# Reading a nanobody interface on a Desulfofustis HEAT repeat protein

Our starting design was a nanobody of 119 residues, set against a largely helical patch of a HEAT repeat-containing protein from Desulfofustis. The target sequence may be just one domain of that protein. Everything here, structures and binding effects alike, was computed rather than measured.

The target: MDDELLQVIKDFLNMGHVDNIVAMFHRGACPFGWTGAILDDERLTVRLGVAVVFEELQRRRAERMGSAISSLMPLLASEHAYLRGDAITVLGFIATPEALELIRAQADDPHPLVREIVADILTEQPDRGEQSGS

The starting nanobody: QVQLVESGGGLVQAGGSLRLSCTASGRDVSDYDYAWFRQAPGKEREFLATVRRSFGVKYYMDSVKGRFTISRDKGKNTVYLQMDSLKPEDTAVYYCTAIDYRTYEPKYWGQGTQVTVSS

Backbone model:
């Protein structure tokens, strides 16, 4: 993993330049396998930026978002509730069957804010990881 | 074209609670993130909390985490800020804003509601 590029990505998210990062994922300049490392940041604006990026990737129906899942799994076991919650949020935008199953597995998280996030995601997408017809 | 109307401000003693409301009307009100800011006299406008359009995910600044709770009722197009354990330093005009989720930029602002916390 190129630590200099990783830091640049985090700094761009911190400054609100999410369109640049969306483009990097689309071009393959940022591997989806880096997602967990990017999200693992104490700065709220970086973590919020990752959520915004993945929401936009979902809206654009980006392929291979599921390849981010393995990088997020360690964060589901983080001692920090905010990382667990933010990782679950990103899984919610990935929305593949595997991502949704991982989200359901967190329904009994010891922290009430994490349980709230799980419930909110499952209420909005009660079925599979792909969009249902209307 | 979104119009935001805040209510619920007022005078309260330290340690008390208030609940602010912000009702959104206009086009595509469900497509925005919503946030609360405040501005104390002589200070810059300060971000407090946001609720995302997707999944209702909430983010809080450390200064208010644990004391303030943001929530949204999509059916009423209303965003709330529950403020508990109020302190004199929470005295400010509180603003609701509709945020363009793609740029993080506030696009529409309410007129503000005054909160005054006496010791």
């Amino acid at each position: 993993m190129d630590d200099e590029l990783l830091q640049v990505i985090k700094d761009f998210l911190n400054m609100g330049h999410v369109d640049n990062i969306v483009a990097m994922f689309h071009r393959g300049a940022c591997p989806f396998g880096w997602t967990g490392a990017i999200l693992d940041d104490e700065r709220l604006t970086v973590r919020l930026g990752v959520a915004v990026v993945f929401e936009e990737l979902q809206r654009r129906r980006a392929e291979r978002m599921g390849s981010a899942i393995s990088s997020l799994m360690p964060l589901l076991a983080s001692e920090h509730a905010y990382l667990r919650g933010d990782a679950i949020t990103v899984l919610g935008f990935i929305a593949t069957p595997e991502a949704l199953e991982l989200i359901r597995a967190q329904a009994d998280d010891p922290h009430p804010l994490v349980r709230e996030i799980v419930a909110d995601i499952l209420t909005e997408q009660p079925d599979r990881g792909e969009q249902s017809g209307s | 074209q979104v119009q935001l109307v805040e209510s619920g401000g007022g005078l309260v003693q330290a340690g008390g609670s208030l609940r602010l409301s912000c009702t959104a009307s206009g086009r595509d009100v469900s497509d925005y993130d919503y946030a609360w800011f405040r501005q104390a006299p002589g200070k810059e406008r300060e971000f407090l909390a946001t609720v995302r359009r997707s999944f209702g995910v909430k983010y809080y600044m450390d200064s208010v985490k644990g004391r303030f709770t943001i929530s949204r009722d999509k059916g009423k197009n209303t965003v709330y800020l529950q403020m508990d354990s109020l302190k004199p330093e929470d005295t400010a005009v509180y603003y609701c804003t509709a945020i363009d989720y793609r740029t993080y930029e506030p696009k529409y602002w309410g007129q503000g509601t005054q909160v005054t916390v006496s010791s």

Numbering runs sequentially along each chain and follows no antibody scheme.

Let's begin with how the binder sat. Its CDR2 loop made most of the contacts. R52 and R53 formed salt bridges with the target's E55, and S54 hydrogen-bonded to it. F55 lay against the target's G92, F93, I121 and E124, V57 against T89, and Y59 against L44 and L48. The binder's K58 paired with the target's E116, and K74, in the framework, with E124. From CDR3, Y101 rested on the target's E55, Y104 lay by G16, L48 and G49, and R102 came close to the like-charged R59.

Each candidate was built on the best design so far, which we'll call the parent, and compared with it.

## 1. S54->R

Relative to the parent, S54->R was predicted to strengthen the association with the target greatly. In CDR2, the small serine had hydrogen-bonded to the target's E55 and touched F93. Arginine lay along both of those residues, then reached further to hydrogen-bond with Q58 and form a salt bridge with E124. Think of arginine as a long, partly hydrocarbon stalk with a charged tip. Here both parts had partners, which probably explains the gain. This candidate became the parent.

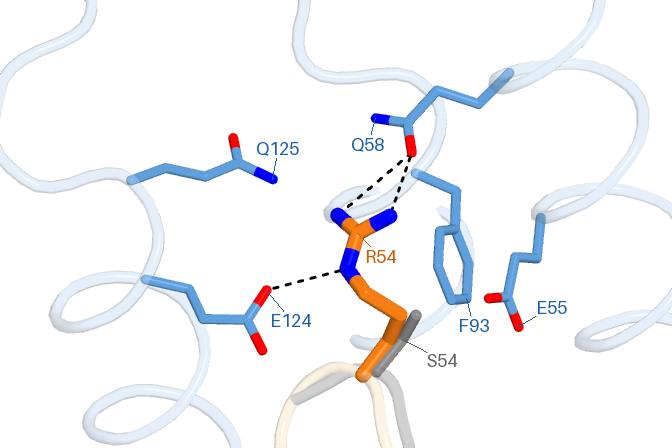
The binder's S54->R beside target E55, Q58, F93, E124 and Q125, with the old side chain gray, the new one orange and the target's residues blue. In every panel, a dashed line is a polar contact in that particular model; only those that persist from model to model count as bonds in the text.

## 2. R54->T

The binder bearing R54->T was predicted to underperform the parent by a wide margin. Threonine behaved much as serine had, hydrogen-bonding to the target's E55 and touching F93, while the links to Q58 and E124 disappeared. Elsewhere, the binder's Y101 gained a hydrogen bond to E56 and Y104 met V18, evidently without making up the loss. We can infer that reach and charge were what set arginine apart, and R54 stayed.

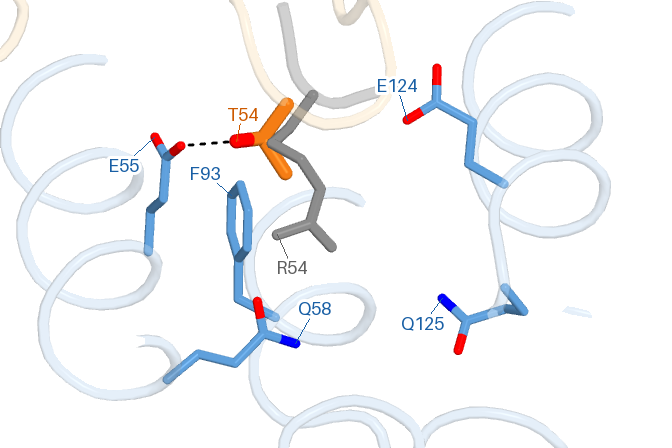
The binder's R54->T, shown with target E55, Q58, F93, E124 and Q125.

## 3. R52->F

Applied to the parent, R52->F disfavored binding in the prediction. This CDR2 arginine had formed a salt bridge with the target's E55. Phenylalanine gave that up and settled among L48, A51, V52, E55 and F93, which looks like a reasonable home for a ring. But notice the surroundings: the binder's R54 lost its close fit against E55 and F93, and its D33 now sat near the like-charged E55.

New contacts from the binder's V57 to F93 and from K58 to D120 did not rescue the candidate. The acidic E55 seems to have been better served by a positive partner than by extra hydrophobic contact, so R52 was kept.

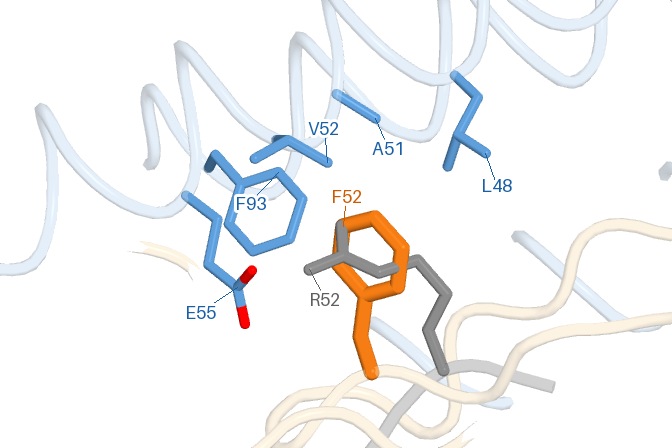
The binder's R52->F among target L48, A51, V52, E55 and F93.

## 4. F55->Y

Relative to the parent, F55->Y was predicted to weaken the association sharply. The binder's phenylalanine had rested against the target's G92, F93, I121 and E124, with a backbone hydrogen bond to E124. Tyrosine kept all of that and added hydrogen bonds to Q58, Q125 and the backbone of G92.

So the contacts don't explain this result. One possibility is that the hydroxyl cost more to strip of water and accommodate than its bonds returned. The parent kept F55.

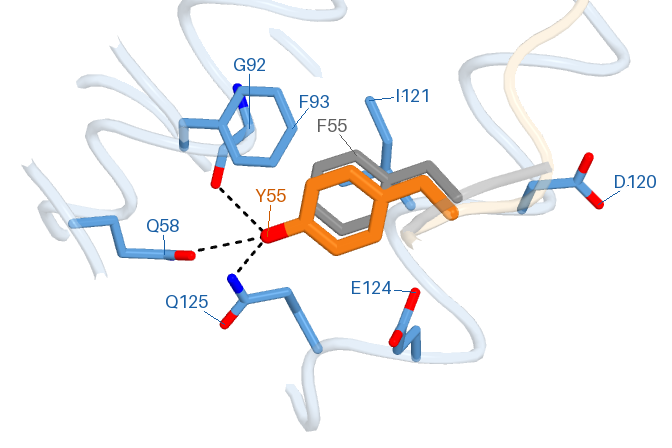
The binder's F55->Y, shown with target Q58, G92, F93, D120, I121, E124 and Q125.

## 5. R53->L

The binder bearing R53->L fell far short of the parent in predicted binding. R53, in CDR2, had formed a salt bridge with the target's E55, something leucine cannot do. The variant could not be placed reliably on the target, so we have no new contacts to inspect. Losing a positive charge beside that glutamate is a plausible cause, and the substitution was dropped.

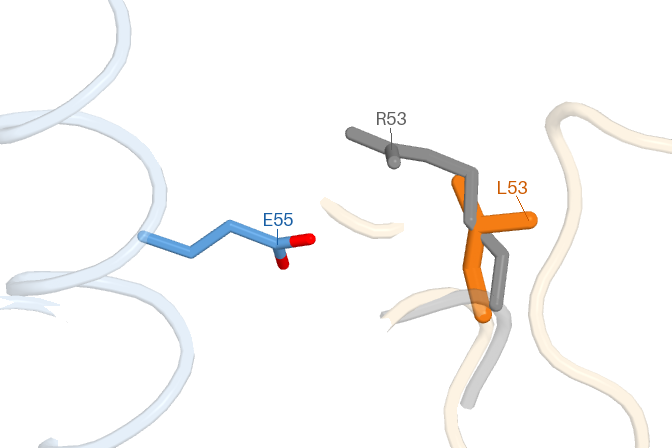
The binder's R53->L next to target E55.

## 6. R53->S/F55->Y

Applied to the parent, R53->S/F55->Y was predicted to disfavor binding strongly. Serine removed the charge that had paired with the target's E55, and tyrosine again put a hydroxyl on the ring that had lain by G92, F93 and I121. No dependable binding arrangement emerged. Since F55->Y had already fared badly alone, this candidate tells us little about serine itself. Neither change was kept.

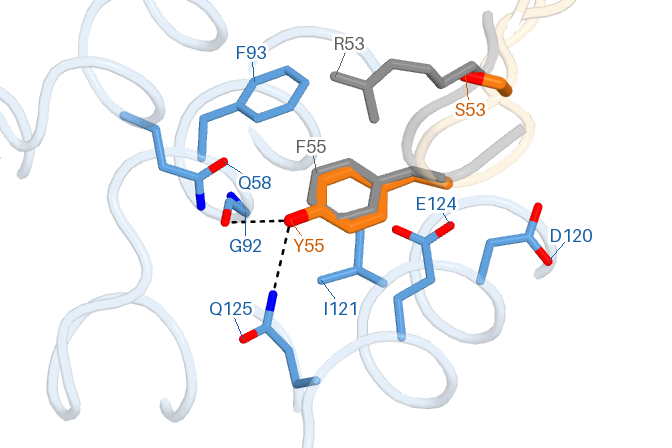
The binder's R53->S/F55->Y, shown with target Q58, G92, F93, D120, I121, E124 and Q125.

## 7. Y59->W

Relative to the parent, Y59->W greatly weakened the modelled association. At the far end of CDR2, the tyrosine had lain against the target's L44 and L48. Tryptophan held on to L44 but lost L48, and a new salt bridge from the binder's R54 to E55 did not compensate. You might expect a larger ring to cover more of a leucine patch, but apparently its shape fitted less well. Y59 remained.

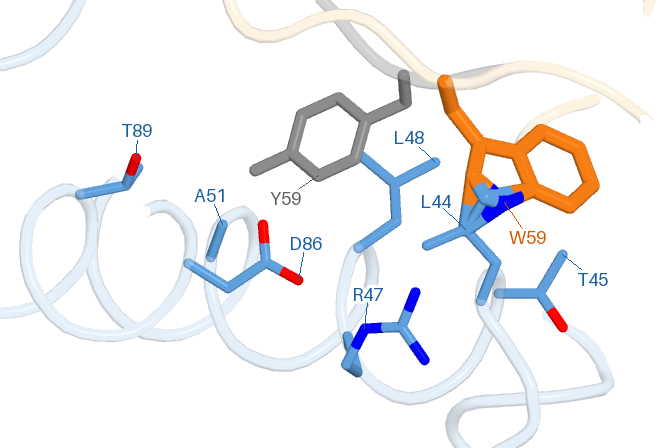
The binder's Y59->W near target L44, T45, R47, L48, A51, D86 and T89.

## 8. R54->F/Y101->F

The binder bearing R54->F/Y101->F was predicted to perform far below the parent. Phenylalanine at 54 could not reproduce arginine's polar links to the target's Q58 and E124. In CDR3, the second substitution took the hydroxyl off a ring that had rested on E55. The placement of this variant was too uncertain to interpret. Given what threonine did, the loss of R54 is the natural suspect, though we cannot separate the two changes. Both were discarded.

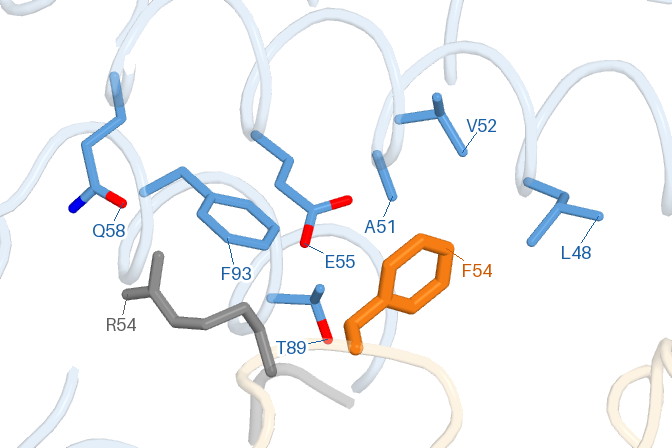
The binder's R54->F, shown with target L48, A51, V52, E55, Q58, T89 and F93.

## 9. F55->L

Applied to the parent, F55->L heavily disfavored predicted binding. Leucine is hydrophobic too, but it is smaller and branched, and it lacks the flat face that phenylalanine had presented to the target's G92, F93, I121 and E124. The variant found no convincing position on the target. Taken with the tyrosine result, this suggests the site was selecting for a particular shape as well as a nonpolar surface. F55 stayed.

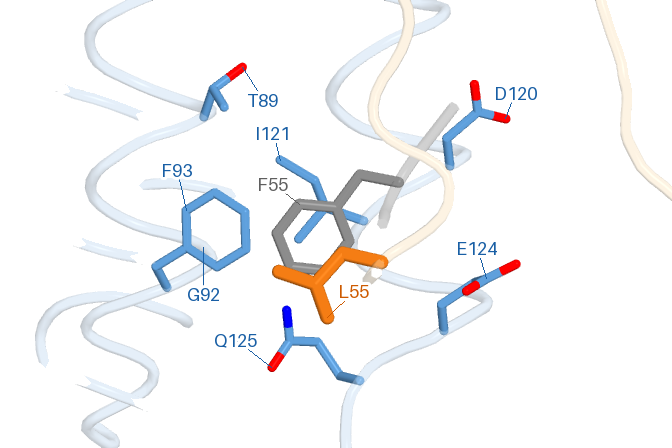
The binder's F55->L beside target T89, G92, F93, D120, I121, E124 and Q125.

## 10. R102->D

Relative to the parent, R102->D was predicted to weaken the association severely. The binder's R102, in CDR3, had lain against the target's R59, positive beside positive, so on paper an aspartate should attract. Yet the variant could not be docked with any certainty, leaving no contacts to explain the loss. Remember, though, that this surface also carries E55 and E56, which might repel an added acid. R102 was retained.

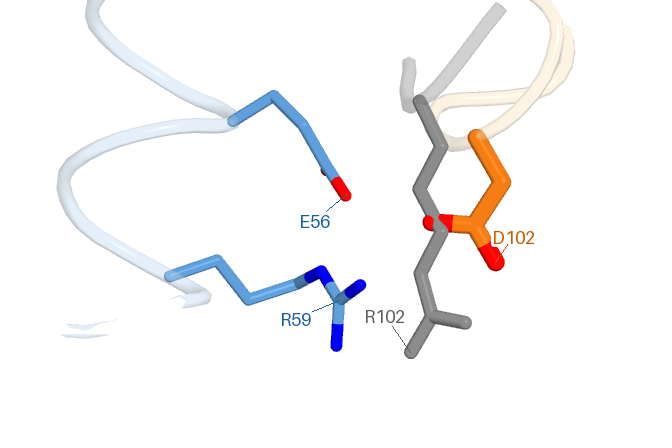
The binder's R102->D near target E56 and R59, with the variant laid onto the earlier design's pose.

## 11. Y101->V/T103->N

The binder bearing Y101->V/T103->N was predicted to outperform the parent. Both positions are in CDR3. Tyrosine had rested on the target's E55, whereas valine only grazed V52 and E55. Threonine had brushed V18, and asparagine instead made slight contact with G16 and D19.

Such light contacts don't account for the gain. Perhaps the loop sat more comfortably, but neither substitution can take the credit alone. Both went forward into the new parent.

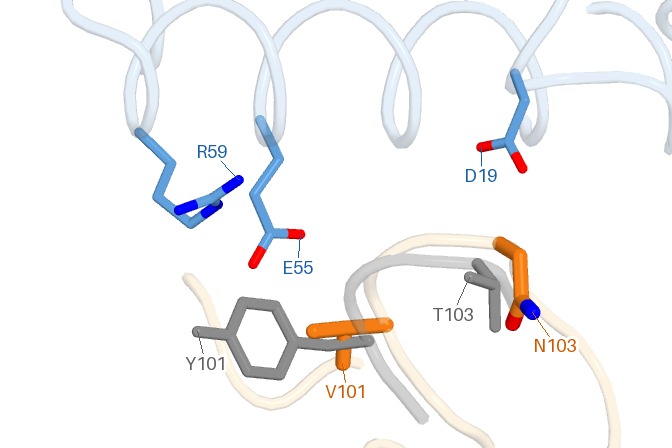
The binder's Y101->V/T103->N, shown with target D19, E55 and R59.

## 12. Y104->W

Applied to the parent, Y104->W favored binding in the prediction. This CDR3 tyrosine had been lying against the target's L48 and V52, and tryptophan kept the same partners. Its broader ring probably covered that hydrophobic helix face more fully. Compare position 59, where the same exchange lost contact with L48: whether a bigger ring helps depends on where it sits. This candidate became the parent.

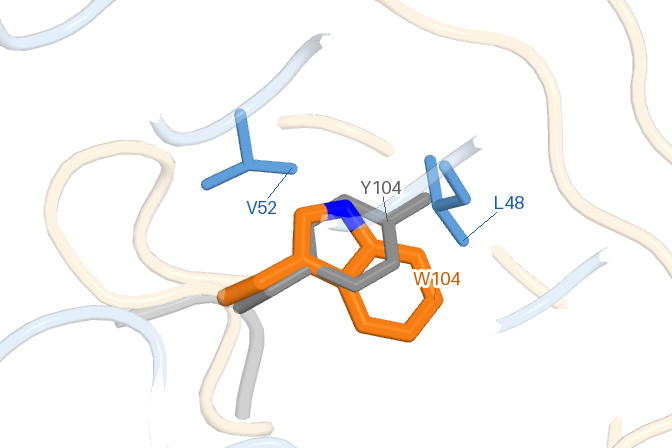
The binder's Y104->W against target L48 and V52.

## 13. F55->W/Y59->N

Relative to the parent, F55->W/Y59->N was predicted to weaken the association greatly. Tryptophan kept phenylalanine's neighbors on the target, added T89 and D120, and made a hydrogen bond to E124, where phenylalanine had used its backbone. Asparagine stayed by L44 and hydrogen-bonded to D86, but lost L48.

The neighboring binder residues shifted as well: R52 left V52, and R54 lay against E124 instead of E55. Crowding at 55 and an uncovered leucine near 59 could each have contributed. Neither substitution was kept.

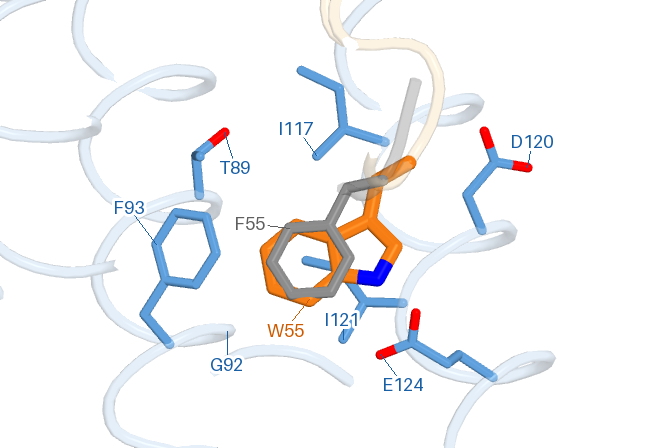
The binder's F55->W among target T89, G92, F93, I117, D120, I121 and E124.

## 14. R53->K/R54->L

The binder bearing R53->K/R54->L trailed far behind the parent in predicted binding. Lysine preserved the charge at 53, yet it lost the salt bridge to the target's E55 and only skimmed E124. Leucine at 54 retained F93 but gave up E55, Q58 and E124, and the binder's R52 also slipped off V52. We cannot divide the blame, although the loss of polar links from this stretch of CDR2 is a likely cause. Both arginines stayed.

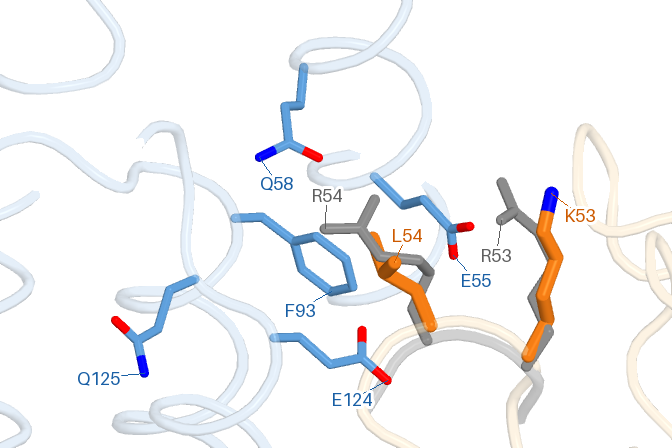
The binder's R53->K/R54->L, shown with target E55, Q58, F93, E124 and Q125.

## 15. R102->M

Applied to the parent, R102->M was computed to disfavor binding. Methionine lay against the target's R59 without the like-charge pairing that arginine had brought, so the local contact doesn't explain the decline. Now put the results at 102 together: a neutral residue was worse, and an acidic one, on an earlier parent, was far worse. That suggests the positive charge was useful near this acidic surface, despite R59. The parent kept R102.

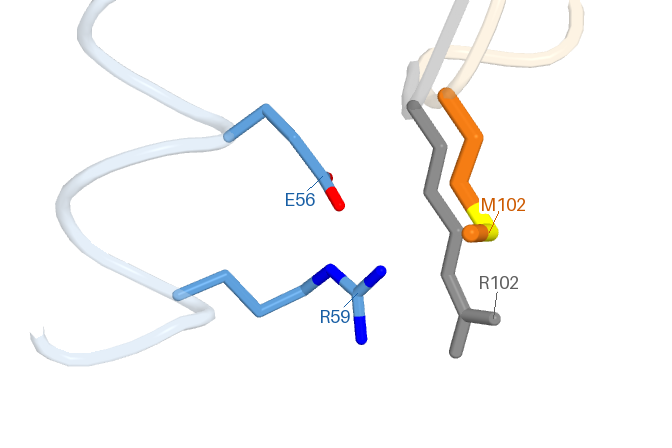
The binder's R102->M beside target E56 and R59.

## 16. F55->L

Relative to the parent, which now carried the CDR3 changes, F55->L was again predicted to weaken the association drastically. With the ring gone from its place by the target's G92, F93, I121 and E124, the variant once more had no trustworthy position. The revised CDR3 evidently could not stand in for that phenylalanine, and F55 was kept.

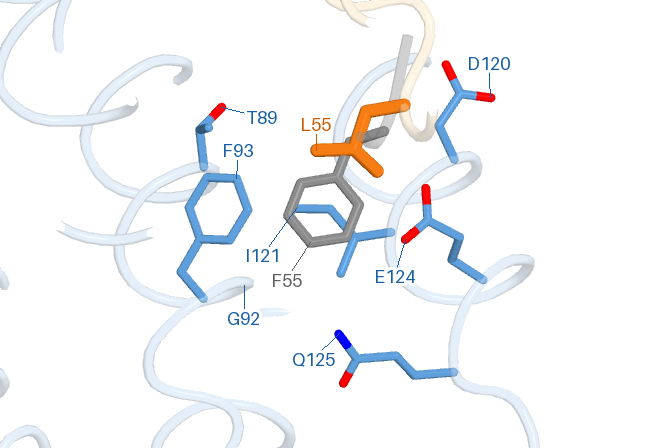
The binder's F55->L near target T89, G92, F93, D120, I121, E124 and Q125, with the variant laid onto the earlier design's pose.

## What the predictions favor

The best design overall was candidate 12, carrying S54->R/Y101->V/T103->N/Y104->W. It was predicted to bind far better than the starting design, and its interface was modelled with confidence.

Its sequence: QVQLVESGGGLVQAGGSLRLSCTASGRDVSDYDYAWFRQAPGKEREFLATVRRRFGVKYYMDSVKGRFTISRDKGKNTVYLQMDSLKPEDTAVYYCTAIDVRNWEPKYWGQGTQVTVSS

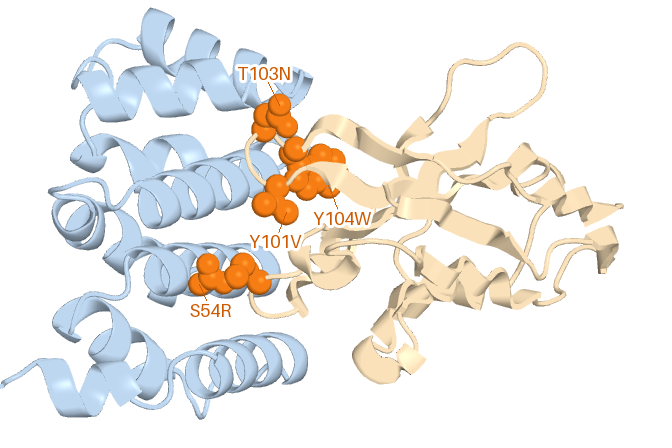
The whole final complex, with the target pale blue, the binder pale orange and the side chains that differ from the start as orange spheres.

So what did this target want from a binder? First, the predictions favored arginines in CDR2 facing its acidic residues: R52 and R53 paired with the target's E55, and R54 reached Q58 and E124. Second, they favored rings of the right shape on its nonpolar patches. That meant phenylalanine at 55 against the target's G92, F93 and I121, tyrosine at 59 against L44 and L48, and tryptophan at 104 against L48 and V52. The binder's V57 also touched T89, though it was never varied. In CDR3, V101 and N103 were favored as a pair, and arginine was preferred at 102 despite its positive neighbor.

The changes to avoid, by these predictions, were removing those arginines, adding an acid at 102, shrinking or elaborating the ring at 55, and giving up the contact between position 59 and the target's L48. Extra hydrogen bonds or relief of a local charge clash were not, by themselves, enough to improve predicted binding.